Engineer: The target is the Ubiquitin 3 binding protein But2 C-terminal domain-containing protein from Sphaerobolus stellatus.

Target sequence: MHFQLSTILSLSILAVSTMASPQFLPGPGVTLSFADGTTEHFPFDTCIPSAEDGLGSTVTFATFSEAVICTLFNQADCDGTVSVPVPFPPIVPVPNPFVAGFIVNSATCSSV

Starting antibody Fv: VH: EVQLVESGGGLVQPGGSLRLSCAASGFNLSDYAIHWVRQAPGKGLEWVASIDANYGDTYYADSVKGRFTISADTSKNTAYLQMNSLRAEDTAVYYCARDKLPVTFPKGSYFRYWGQGTLVTVSS VL: DIQMTQSPSSLSASVGDRVTITCRASQSIYNYLAWYQQKPGKAPKLLIYSASILMSGVPSRFSGSRSGTDFTLTISSLQPEDFATYYCQQGPRGLPDPTFGQGTKVEIK

Modelled complex:
């Protein structure tokens, strides 16, 4: 039982489901979608690693399970130049959120 | 490359004072919290003090409150631990360490980078 | 003050063994827990943060898990370079000061 889909009282069993039939993503966090069609999920308050090309060039959009503030970094492992915090809304896909005045090679996001 | 270098350790008599320095490079001290962690010979790790140089917040273990003062000089990218009224049980290797995540992330403290440590010996 | 009870205090193991080290927090710390490896004469090295997230460059034989206030570090197949002392550390924001477990010394059998 998952899915706090409040409006689904219709026990009739419509297999509506749960819209939820394709499984929802793992718990709170950031889901990244890449140009090759793959996705990856990262919990909040962890360091999101980049592929070899940097986050800004490989991510097409991100989805945040909650409203967040993110910090972007020009080096791996959340090191180097540190961006100002950048807010993002929950749920709605955000195109290429890893854009700064430098190449973004890691990021971290925290729920507000 | 992130580096932390401690200095200022040495031998001191009980009741004496010593000031440790933690010179940081490869990051701005205002972006990450700095911690002091000590390890008595043959013993485990003990957190001592922390500073968020951006907001000026300082925190101390109960065992050192009132005797130790942590500070930072962001223009020199250096943190300090002023240790007063030293006791034999303060004998330890003192490490400075940097948080993994920036001070703008108010979640979890994880000590990502450590210096090599400086030995403080308090004995008569 | 949050107590971290780490066990065992020491263990002997052979290369290839599965090793498990546990820490129990005296109250909820969510997933705000780190594991460190320390070799004699060296500073500790952060292996795992947020209970289960491996630091870059840490071998995949290391893993961390949480069940309530119980946290586990597992080395699936012990290697010669893994003989060291391991510490857990809690540090959630808004809670009492960071505290470490007492350490677990892993020795060659």
């Amino acid at each position: 039982m998952h899915f706090q889909l409040s409006t689904i009282l219709s026990l009739s069993i419509l297999a509506v489901s749960t819209m939820a039939s394709p499984q929802f993503l793992p718990g709170p966090g950031v889901t990244l979608s890449f140009a090759d069609g793959t996705t990856e999920h990262f919990p909040f308050d962890t360091c999101i690693p980049s592929a070899e090309d940097g986050l800004g060039s490989t991510v097409t959009f991100a989805t945040f399970s909650e409203a967040v503030i993110c910090t972007l970094f020009n080096q791996a492992d959340c090191d180097g130049t540190v961006s100002v915090p950048v807010p993002f809304p929950p749920i709605v896909p955000v195109p290429n959120p890893f854009v700064a005045g430098f190449i973004v090679n890691s990021a971290t996001c925290s729920s507000v | 490359e992130v580096q932390l270098v401690e200095s200022g350790g040495g031998l001191v008599q009980p009741g004496g004072s010593l000031r440790l320095s933690c010179a940081a490079s490869g990051f701005n001290l205002s972006d990450y919290a700095i911690h002091w962690v000590r390890q008595a010979p043959g013993k485990g790790l003990e957190w001592v003090a922390s500073i968020d140089a951006n907001y000026g917040d300082t925190y101390y273990a109960d065992s050192v409150k009132g005797r130790f003062t942590i500070s930072a000089d962001t223009s020199k990218n250096t943190a300090y631990l002023q240790m007063n009224s030293l006791r034999a049980e303060d004998t330890a290797v003192y490490y400075c360490a940097r948080d993994k995540l920036p001070v703008t992330f108010p979640k979890g403290s994880y000590f990502r980078y450590w210096g090599q440590g400086t030995l403080v010996t308090v004995s008569s | 003050d949050i107590q971290m009870t780490q066990s065992p205090s020491s263990l002997s193991a052979s290369v290839g063994d599965r090793v498990t080290i546990t820490c129990r927090a005296s109250q909820s710390i969510y997933n705000y827990l780190a594991w460190y490896q320390q070799k004699p004469g060296k500073a500790p090295k952060l292996l795992i943060y947020s209970a289960s997230i491996l630091m870059s460059g840490v071998p995949s034989r290391f893993s961390g898990s949480r069940s309530g206030t119980d946290f586990t570090l597992t080395i699936s197949s012990l290697q010669p370079e893994d003989f060291a002392t391991y510490y857990c550390q809690q540090g959630p924001r808004g809670l009492p000061d960071p505290t470490f477990g007492q350490g677990t010394k892993v020795e060659i059998k």

Analyst: All structures here are modelled, and every effect on binding is a prediction, not a measurement.

Engineer: Numbering sequentially along each chain, the first mutant has VH Tyr32Lys, Lys100Tyr, Leu101Arg and Thr104Ile. How does it fare?

Analyst: It is a poorer predicted binder than the start, which remains the current lead. The mutations rearrange charged and hydrophobic side chains in CDR-H1 and CDR-H3, but neither antibody can be placed reliably on the target, so contacts offer no explanation.

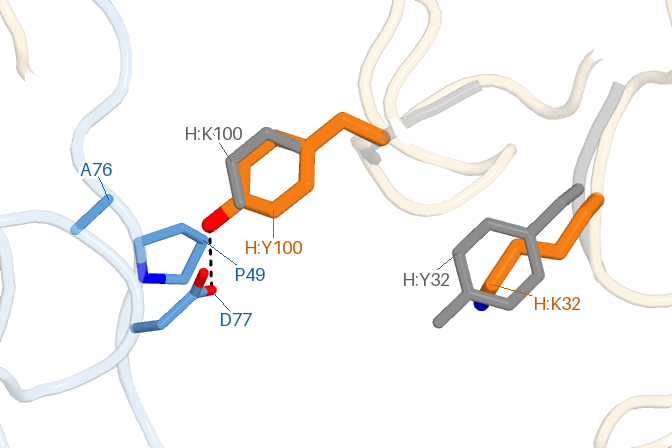
VH Lys100Tyr and Tyr32Lys are shown near target Pro49, Ala76 and Asp77, with the old binder laid onto the new pose, old side chains gray, new ones orange and target residues blue. The close-ups each come from a single predicted structure, whose polar contacts are dashed; only those that persist from model to model count as bonds in the text.

Engineer: What about VH Tyr32His, Thr104Phe and Phe105Val with VL Met55Tyr?

Analyst: Computed binding goes down, so these are dropped. They shift an aromatic ring one position along CDR-H3 and alter CDR-H1 and CDR-L2, with the binding mode still uncertain.

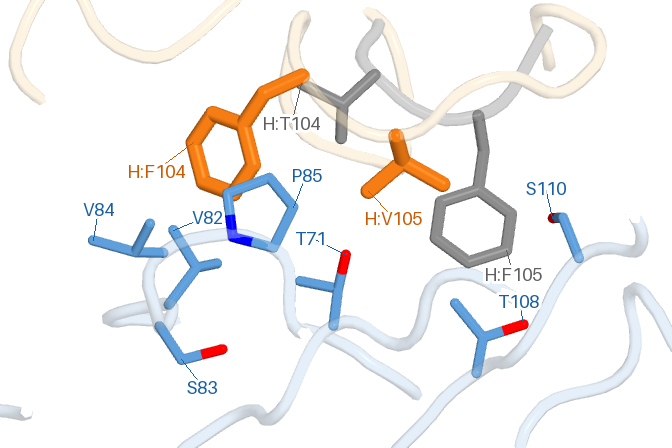
VH Phe105Val and Thr104Phe appear with target Thr71, Val82, Pro85, Thr108 and Ser110.

Engineer: And VH Leu101Pro alone?

Analyst: It is predicted to diminish binding, and leucine stays. Proline restricts the CDR-H3 backbone and offers less hydrophobic surface, but without a dependable pose it is unclear whether either matters.

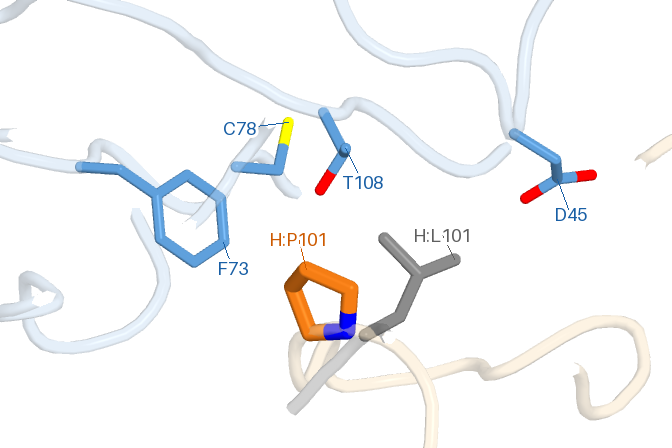
VH Leu101Pro is drawn with target Asp45, Phe73, Cys78 and Thr108.

Engineer: What does VH Asp31Gln do?

Analyst: The modelled interaction gets weaker. Glutamine lengthens this CDR-H1 side chain and removes its charge, though there are no trustworthy contacts to interpret. The start is still the current lead.

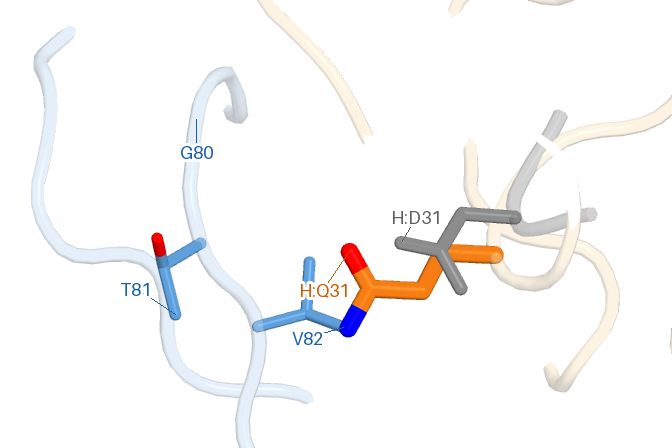
VH Asp31Gln is shown beside target Gly80, Thr81 and Val82.

Engineer: How about VH Phe105His?

Analyst: It is predicted to boost binding greatly, and this mutant becomes the current lead. The antibody now takes a well-defined pose, in which VH His105 in CDR-H3 hydrogen-bonds to target Asp45 and rests against it, Thr108 and Ser110. Histidine keeps a flat ring while adding nitrogens that can hydrogen-bond, which probably suits this patch of carboxylate and hydroxyl groups better than phenylalanine does.

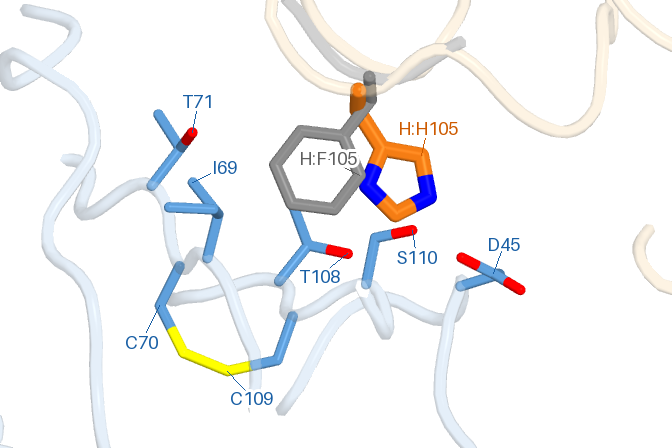
VH Phe105His appears among target Asp45, Thr71, Thr108 and Ser110.

Engineer: On that background, what happens with VH Tyr32Val?

Analyst: Computed binding goes down sharply, so tyrosine is kept. In CDR-H1, VH Tyr32 hydrogen-bonds to the backbone of target Cys78 and lies against target Val82. With valine, the pose becomes uncertain again. Its short side chain has neither ring nor hydroxyl, so it plausibly loses both interactions.

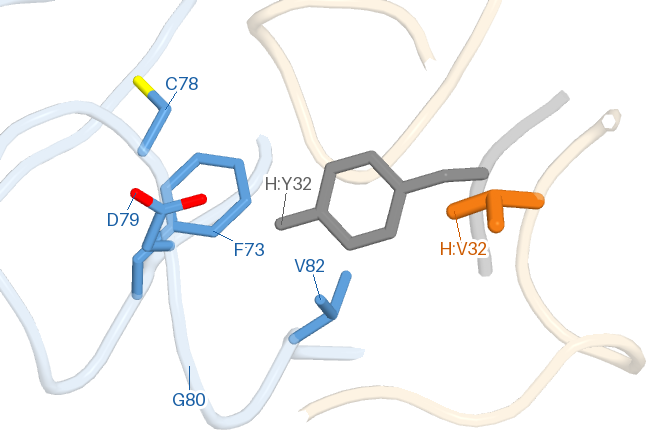
VH Tyr32Val, laid onto the earlier design's pose, is shown with target Phe73, Cys78, Asp79 and Val82.

Engineer: What comes of VH His105Thr, Gly108Asn and Arg112Lys together with VL Leu54Arg?

Analyst: The modelled interaction gets stronger, and all four enter the current lead. In CDR-H3, VH Arg112 has no stable partner, whereas Lys112 forms salt bridges with target Asp77 and Asp79 and a hydrogen bond to the Asp77 backbone. VH Thr105 still touches target Asp45 but gives up histidine's hydrogen bond and other contacts. VH Asn108 grazes Asp45, which glycine does not, and VL Tyr32 now meets it too. VL position 54 makes no lasting contact either way. Lysine's pairing with the acidic loop is an attractive explanation, but no mutant isolates it.

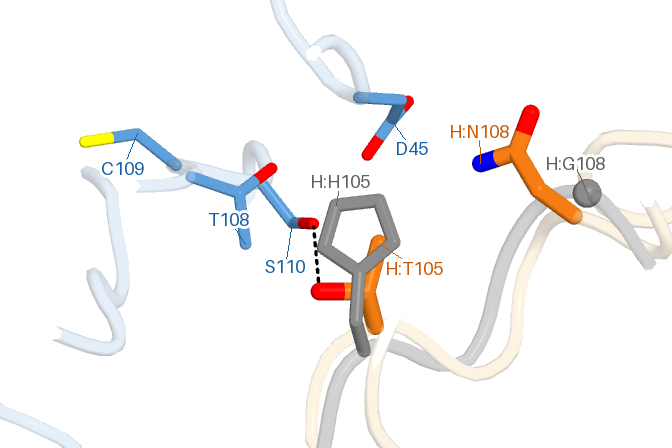
VH His105Thr and Gly108Asn are drawn with target Asp45, Thr108, Cys109 and Ser110.

Engineer: What is the effect of VL Ile53Arg?

Analyst: It is predicted to be severely damaging and is not kept. VL Ile53 in CDR-L2 sits against target Thr46, while arginine only brushes that residue, Phe42 and Pro43. A flexible, charged side chain seems a poor substitute for compact nonpolar contact here.

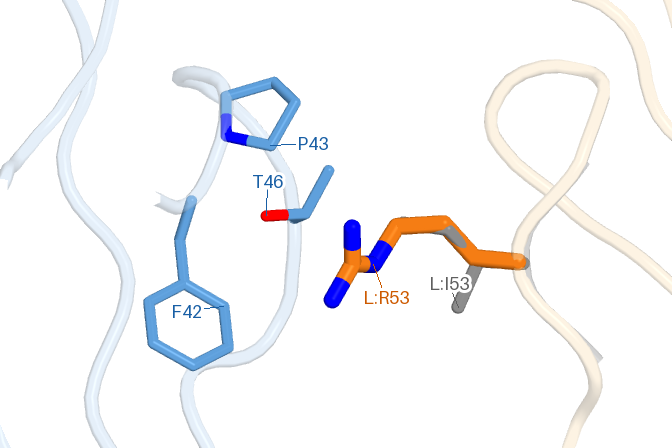
VL Ile53Arg is shown with target Phe42, Pro43 and Thr46.

Engineer: And VH Tyr32His paired with VH Tyr110Asn?

Analyst: That mutant is a far poorer predicted binder, leaving the current lead unchanged. Beforehand, VH Tyr32 engages target Cys78 and Val82, and VH Tyr110 in CDR-H3 skims target Asp45. Afterwards there is no reliable pose. The earlier valine result casts suspicion on position 32, although either mutation could contribute.

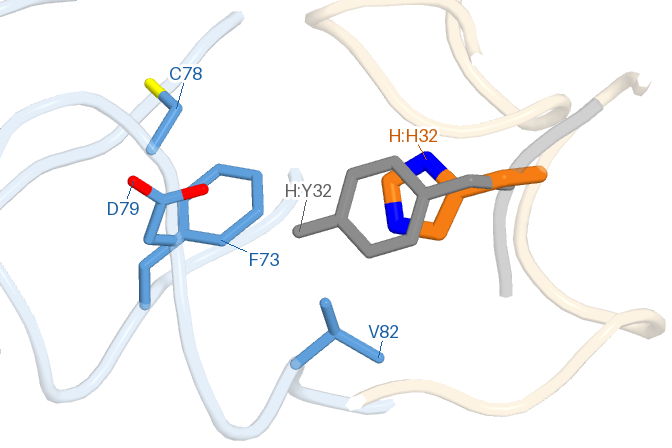
VH Tyr32His appears with target Phe73, Cys78, Asp79 and Val82.

Engineer: How do VH Pro106Ser and Asn108Ile fare?

Analyst: The pair is predicted to be advantageous and joins the current lead. Proline makes no consistent contact, but VH Ser106 hydrogen-bonds to target Asp45, and VH Ile108 presses against that aspartate where asparagine only grazes it. Nearby in CDR-H3, VH Thr105 gains contact with target Ile69 and Thr108, and takes over from VH Thr104 in hydrogen-bonding to target Thr71. Removing proline may let the loop settle more closely, but the two mutations' contributions cannot be separated.

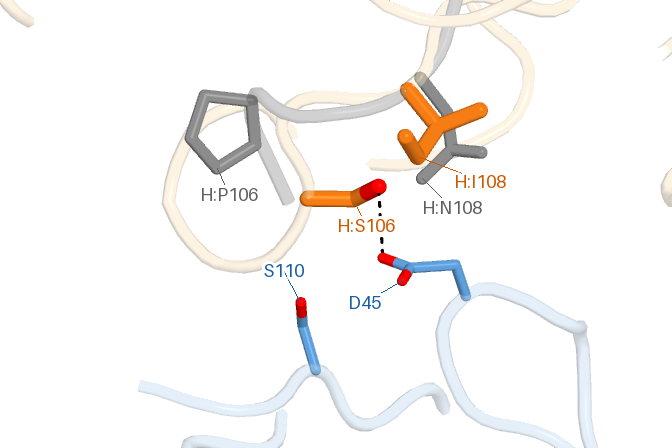
VH Pro106Ser and Asn108Ile are shown near target Asp45 and Ser110.

Engineer: What about VH Asp31Trp?

Analyst: The modelled interaction gets much weaker, so aspartate stays. VH Asp31 leans on target Val82, and with tryptophan the antibody has no clear placement. Although valine is a reasonable partner for a hydrophobic group, the bulky indole may not fit here.

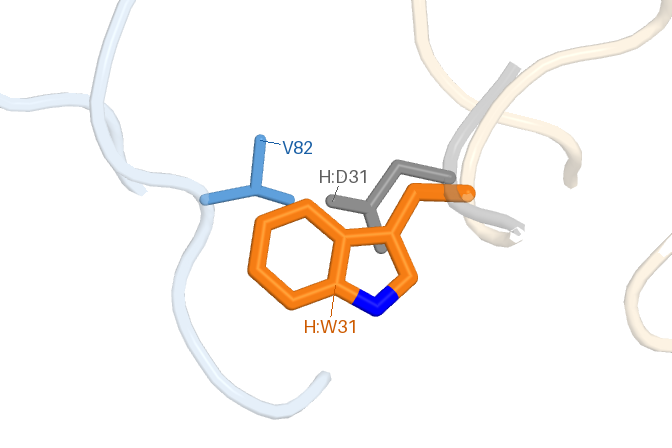
VH Asp31Trp, laid onto the earlier design's pose, is drawn beside target Val82.

Engineer: What happens with VH Tyr113Lys?

Analyst: It is predicted to diminish binding greatly and is discarded. VH Tyr113 in CDR-H3 lies against target Asp79 and hydrogen-bonds to it. Lysine finds no lasting partner, and VH Thr105 also loses contact with target Ile69. An opposite charge does not guarantee a salt bridge; the rigid ring probably positions its hydroxyl in a way that lysine cannot mimic.

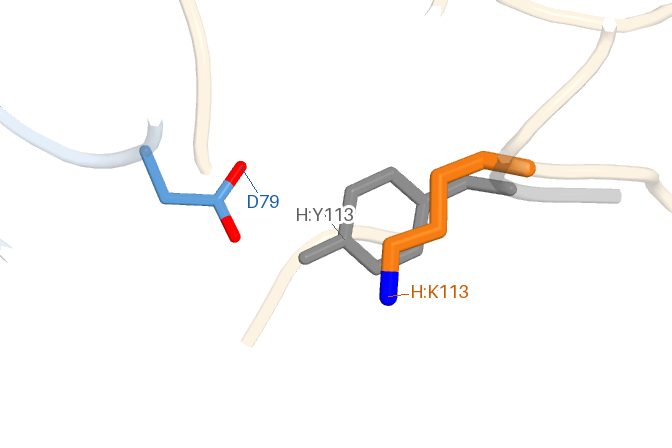
VH Tyr113Lys is shown with target Asp79.

Engineer: And VH Pro102Ala?

Analyst: Computed binding goes down steeply, and proline is retained. VH Pro102 nestles against Thr71, Phe73 and Thr108 on the target's strands, while alanine reaches only Phe73. Elsewhere, VH Thr104 regains its hydrogen bond to target Thr71 and VH Thr105 meets target Cys70, but VH Tyr113 no longer lies against target Asp79. This proline likely both fills space and shapes CDR-H3.

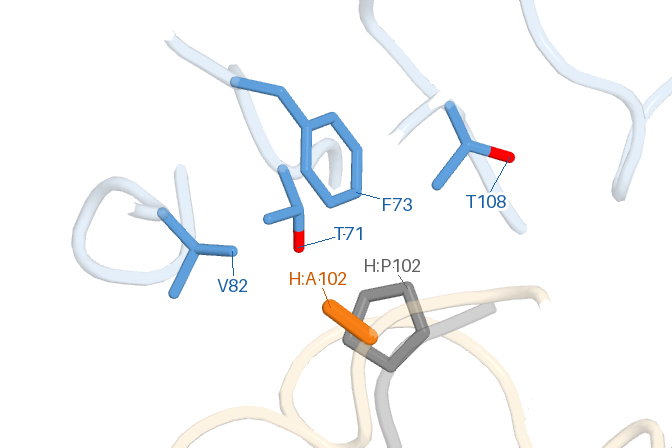
VH Pro102Ala appears with target Thr71, Phe73, Val82 and Thr108.

Engineer: How does a mutant with VH Thr104Ile and Thr105Val plus VL Tyr49Ser and Ser52Gln compare?

Analyst: It is a much poorer predicted binder, so none carries forward. In the current lead, VH Thr104 touches target Pro85. VH Thr105 fits against target Ile69, Thr108 and Cys109, hydrogen-bonds to Thr71, and bonds through its own backbone to Ser110. Framework residue VL Tyr49 rests on target Thr46 and hydrogen-bonds to the Cys47 backbone, while VL Ser52 has no regular partner. The mutant lacks a convincing pose. Losing the hydroxyl at VH 105 or the tyrosine at VL 49 could be responsible, but neither is isolated.

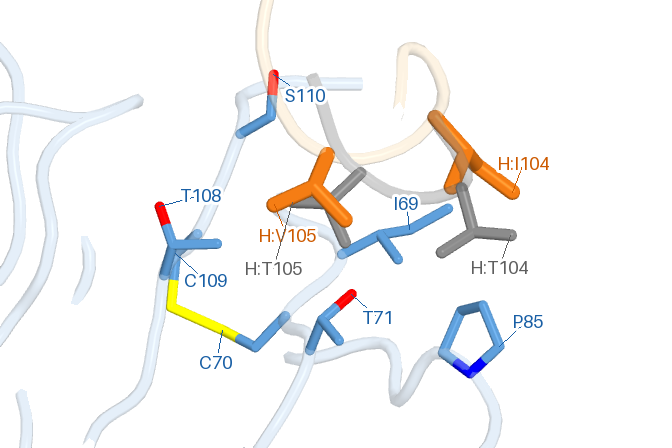
VH Thr105Val and Thr104Ile are drawn with target Ile69, Thr71, Pro85, Thr108 and Ser110.

Engineer: What about VH Tyr32Leu and Thr105Gly with VL Tyr49Ser and Arg54Phe?

Analyst: The combination is predicted to be highly damaging, and the current lead stands. VL Arg54 has no stable contact to lose, but the other three residues hydrogen-bond to separate parts of the target, including Cys78, Thr71 and Cys47. Removing those side chains together may be why no dependable pose remains.

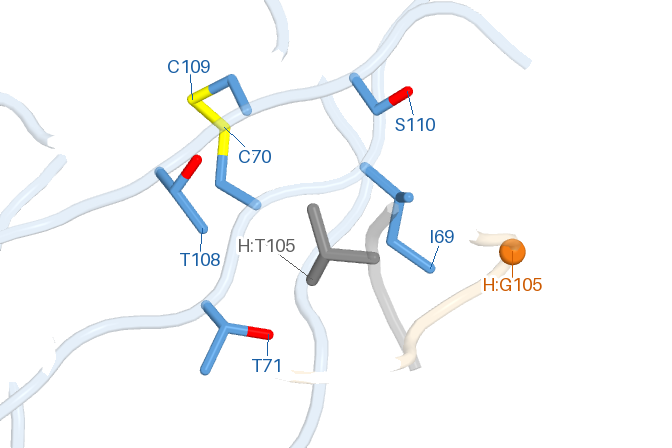
VH Thr105Gly, laid onto the earlier design's pose, is shown with target Ile69, Thr71, Thr108 and Ser110.

Engineer: What does VL Arg54Trp do by itself?

Analyst: The modelled interaction gets far weaker, so arginine stays. Neither side chain at this CDR-L2 position consistently meets the target. VH Thr105 gains contact with target Cys70 and VH Tyr113 loses its close fit against target Asp79, hinting at an indirect effect, but the contacts do not explain so large a drop.

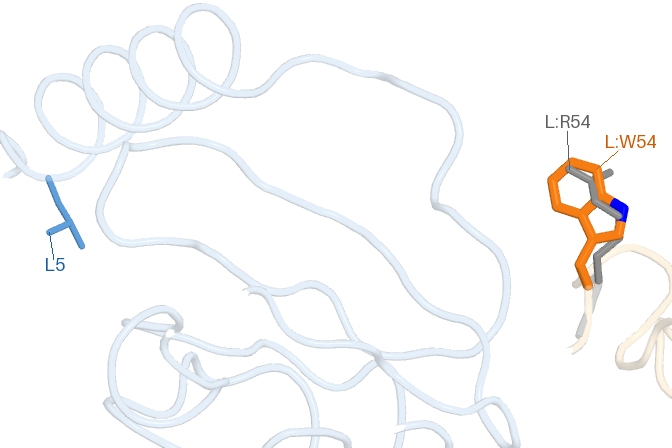
VL Arg54Trp is drawn with target Leu5.

Engineer: And VL Ile53Phe?

Analyst: It is predicted to be tolerated, with binding about unchanged, and the current lead keeps isoleucine. Phenylalanine preserves the contact with target Thr46 and adds one with Pro43, to no clear benefit. Alongside the arginine result, this suggests that nonpolar character matters more here than exact shape.

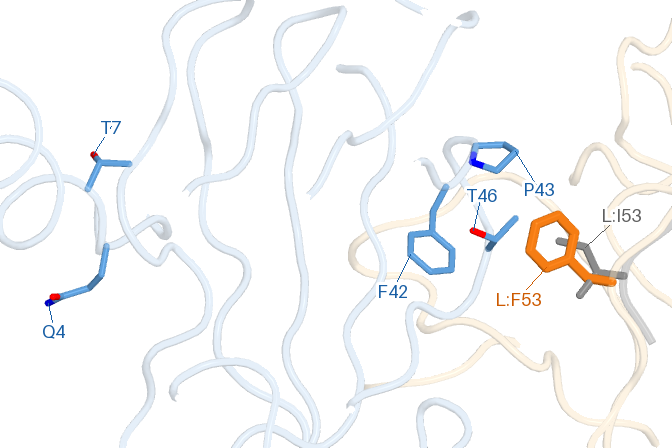
VL Ile53Phe appears with target Phe42, Pro43 and Thr46.

Engineer: Which design is best overall?

Analyst: The current lead, a far better predicted binder than the start, with a confidently modelled interface. Its net mutations are VH Phe105Thr, Pro106Ser, Gly108Ile and Arg112Lys, and VL Leu54Arg.

Final sequence: VH: EVQLVESGGGLVQPGGSLRLSCAASGFNLSDYAIHWVRQAPGKGLEWVASIDANYGDTYYADSVKGRFTISADTSKNTAYLQMNSLRAEDTAVYYCARDKLPVTTSKISYFKYWGQGTLVTVSS VL: DIQMTQSPSSLSASVGDRVTITCRASQSIYNYLAWYQQKPGKAPKLLIYSASIRMSGVPSRFSGSRSGTDFTLTISSLQPEDFATYYCQQGPRGLPDPTFGQGTKVEIK

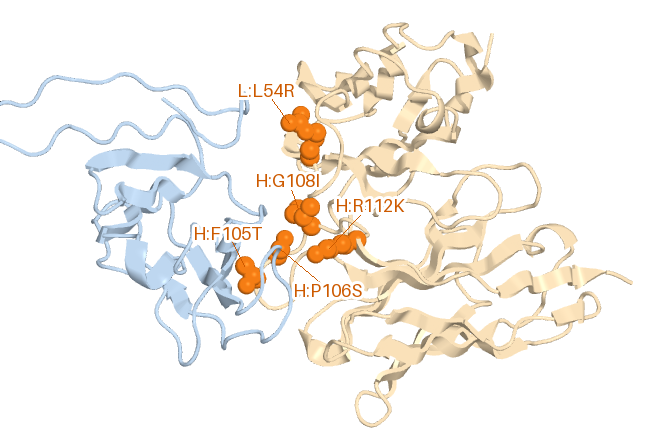
The whole final complex is shown with the target pale blue, the binder pale orange and side chains that differ from the start as orange spheres.

Engineer: So what does this target want from a binder?

Analyst: The predictions favor a CDR-H3 that fits closely against the target's strands, with well-placed partners for its acidic loops. On the strands, that means proline at VH 102 against target Thr71, Phe73 and Thr108, with VH Leu101 alongside. At VH 105, they favor a hydrogen-bonding side chain such as threonine or histidine.

Around target Asp45, the best model has hydrogen bonds from VH Ser106 and VL Tyr32, with nonpolar contact from VH Ile108. Target Asp79 takes salt bridges from VH Arg98 and Lys112 and a hydrogen bond from VH Tyr113. Tyrosines at VH 32 and VL 49 bond to the target's backbone while covering neighboring side chains, and VL 53 suits a hydrophobic residue against target Thr46. Several of these roles rest only on modelled contacts or grouped mutations.

The predictions argue against replacing VH Tyr32, trimming VH Pro102, adding bulk at VH 31, or putting tryptophan at VL 54. They also disfavor trading a close fit for positive charge at VH 113 or VL 53, even though the target site is acidic.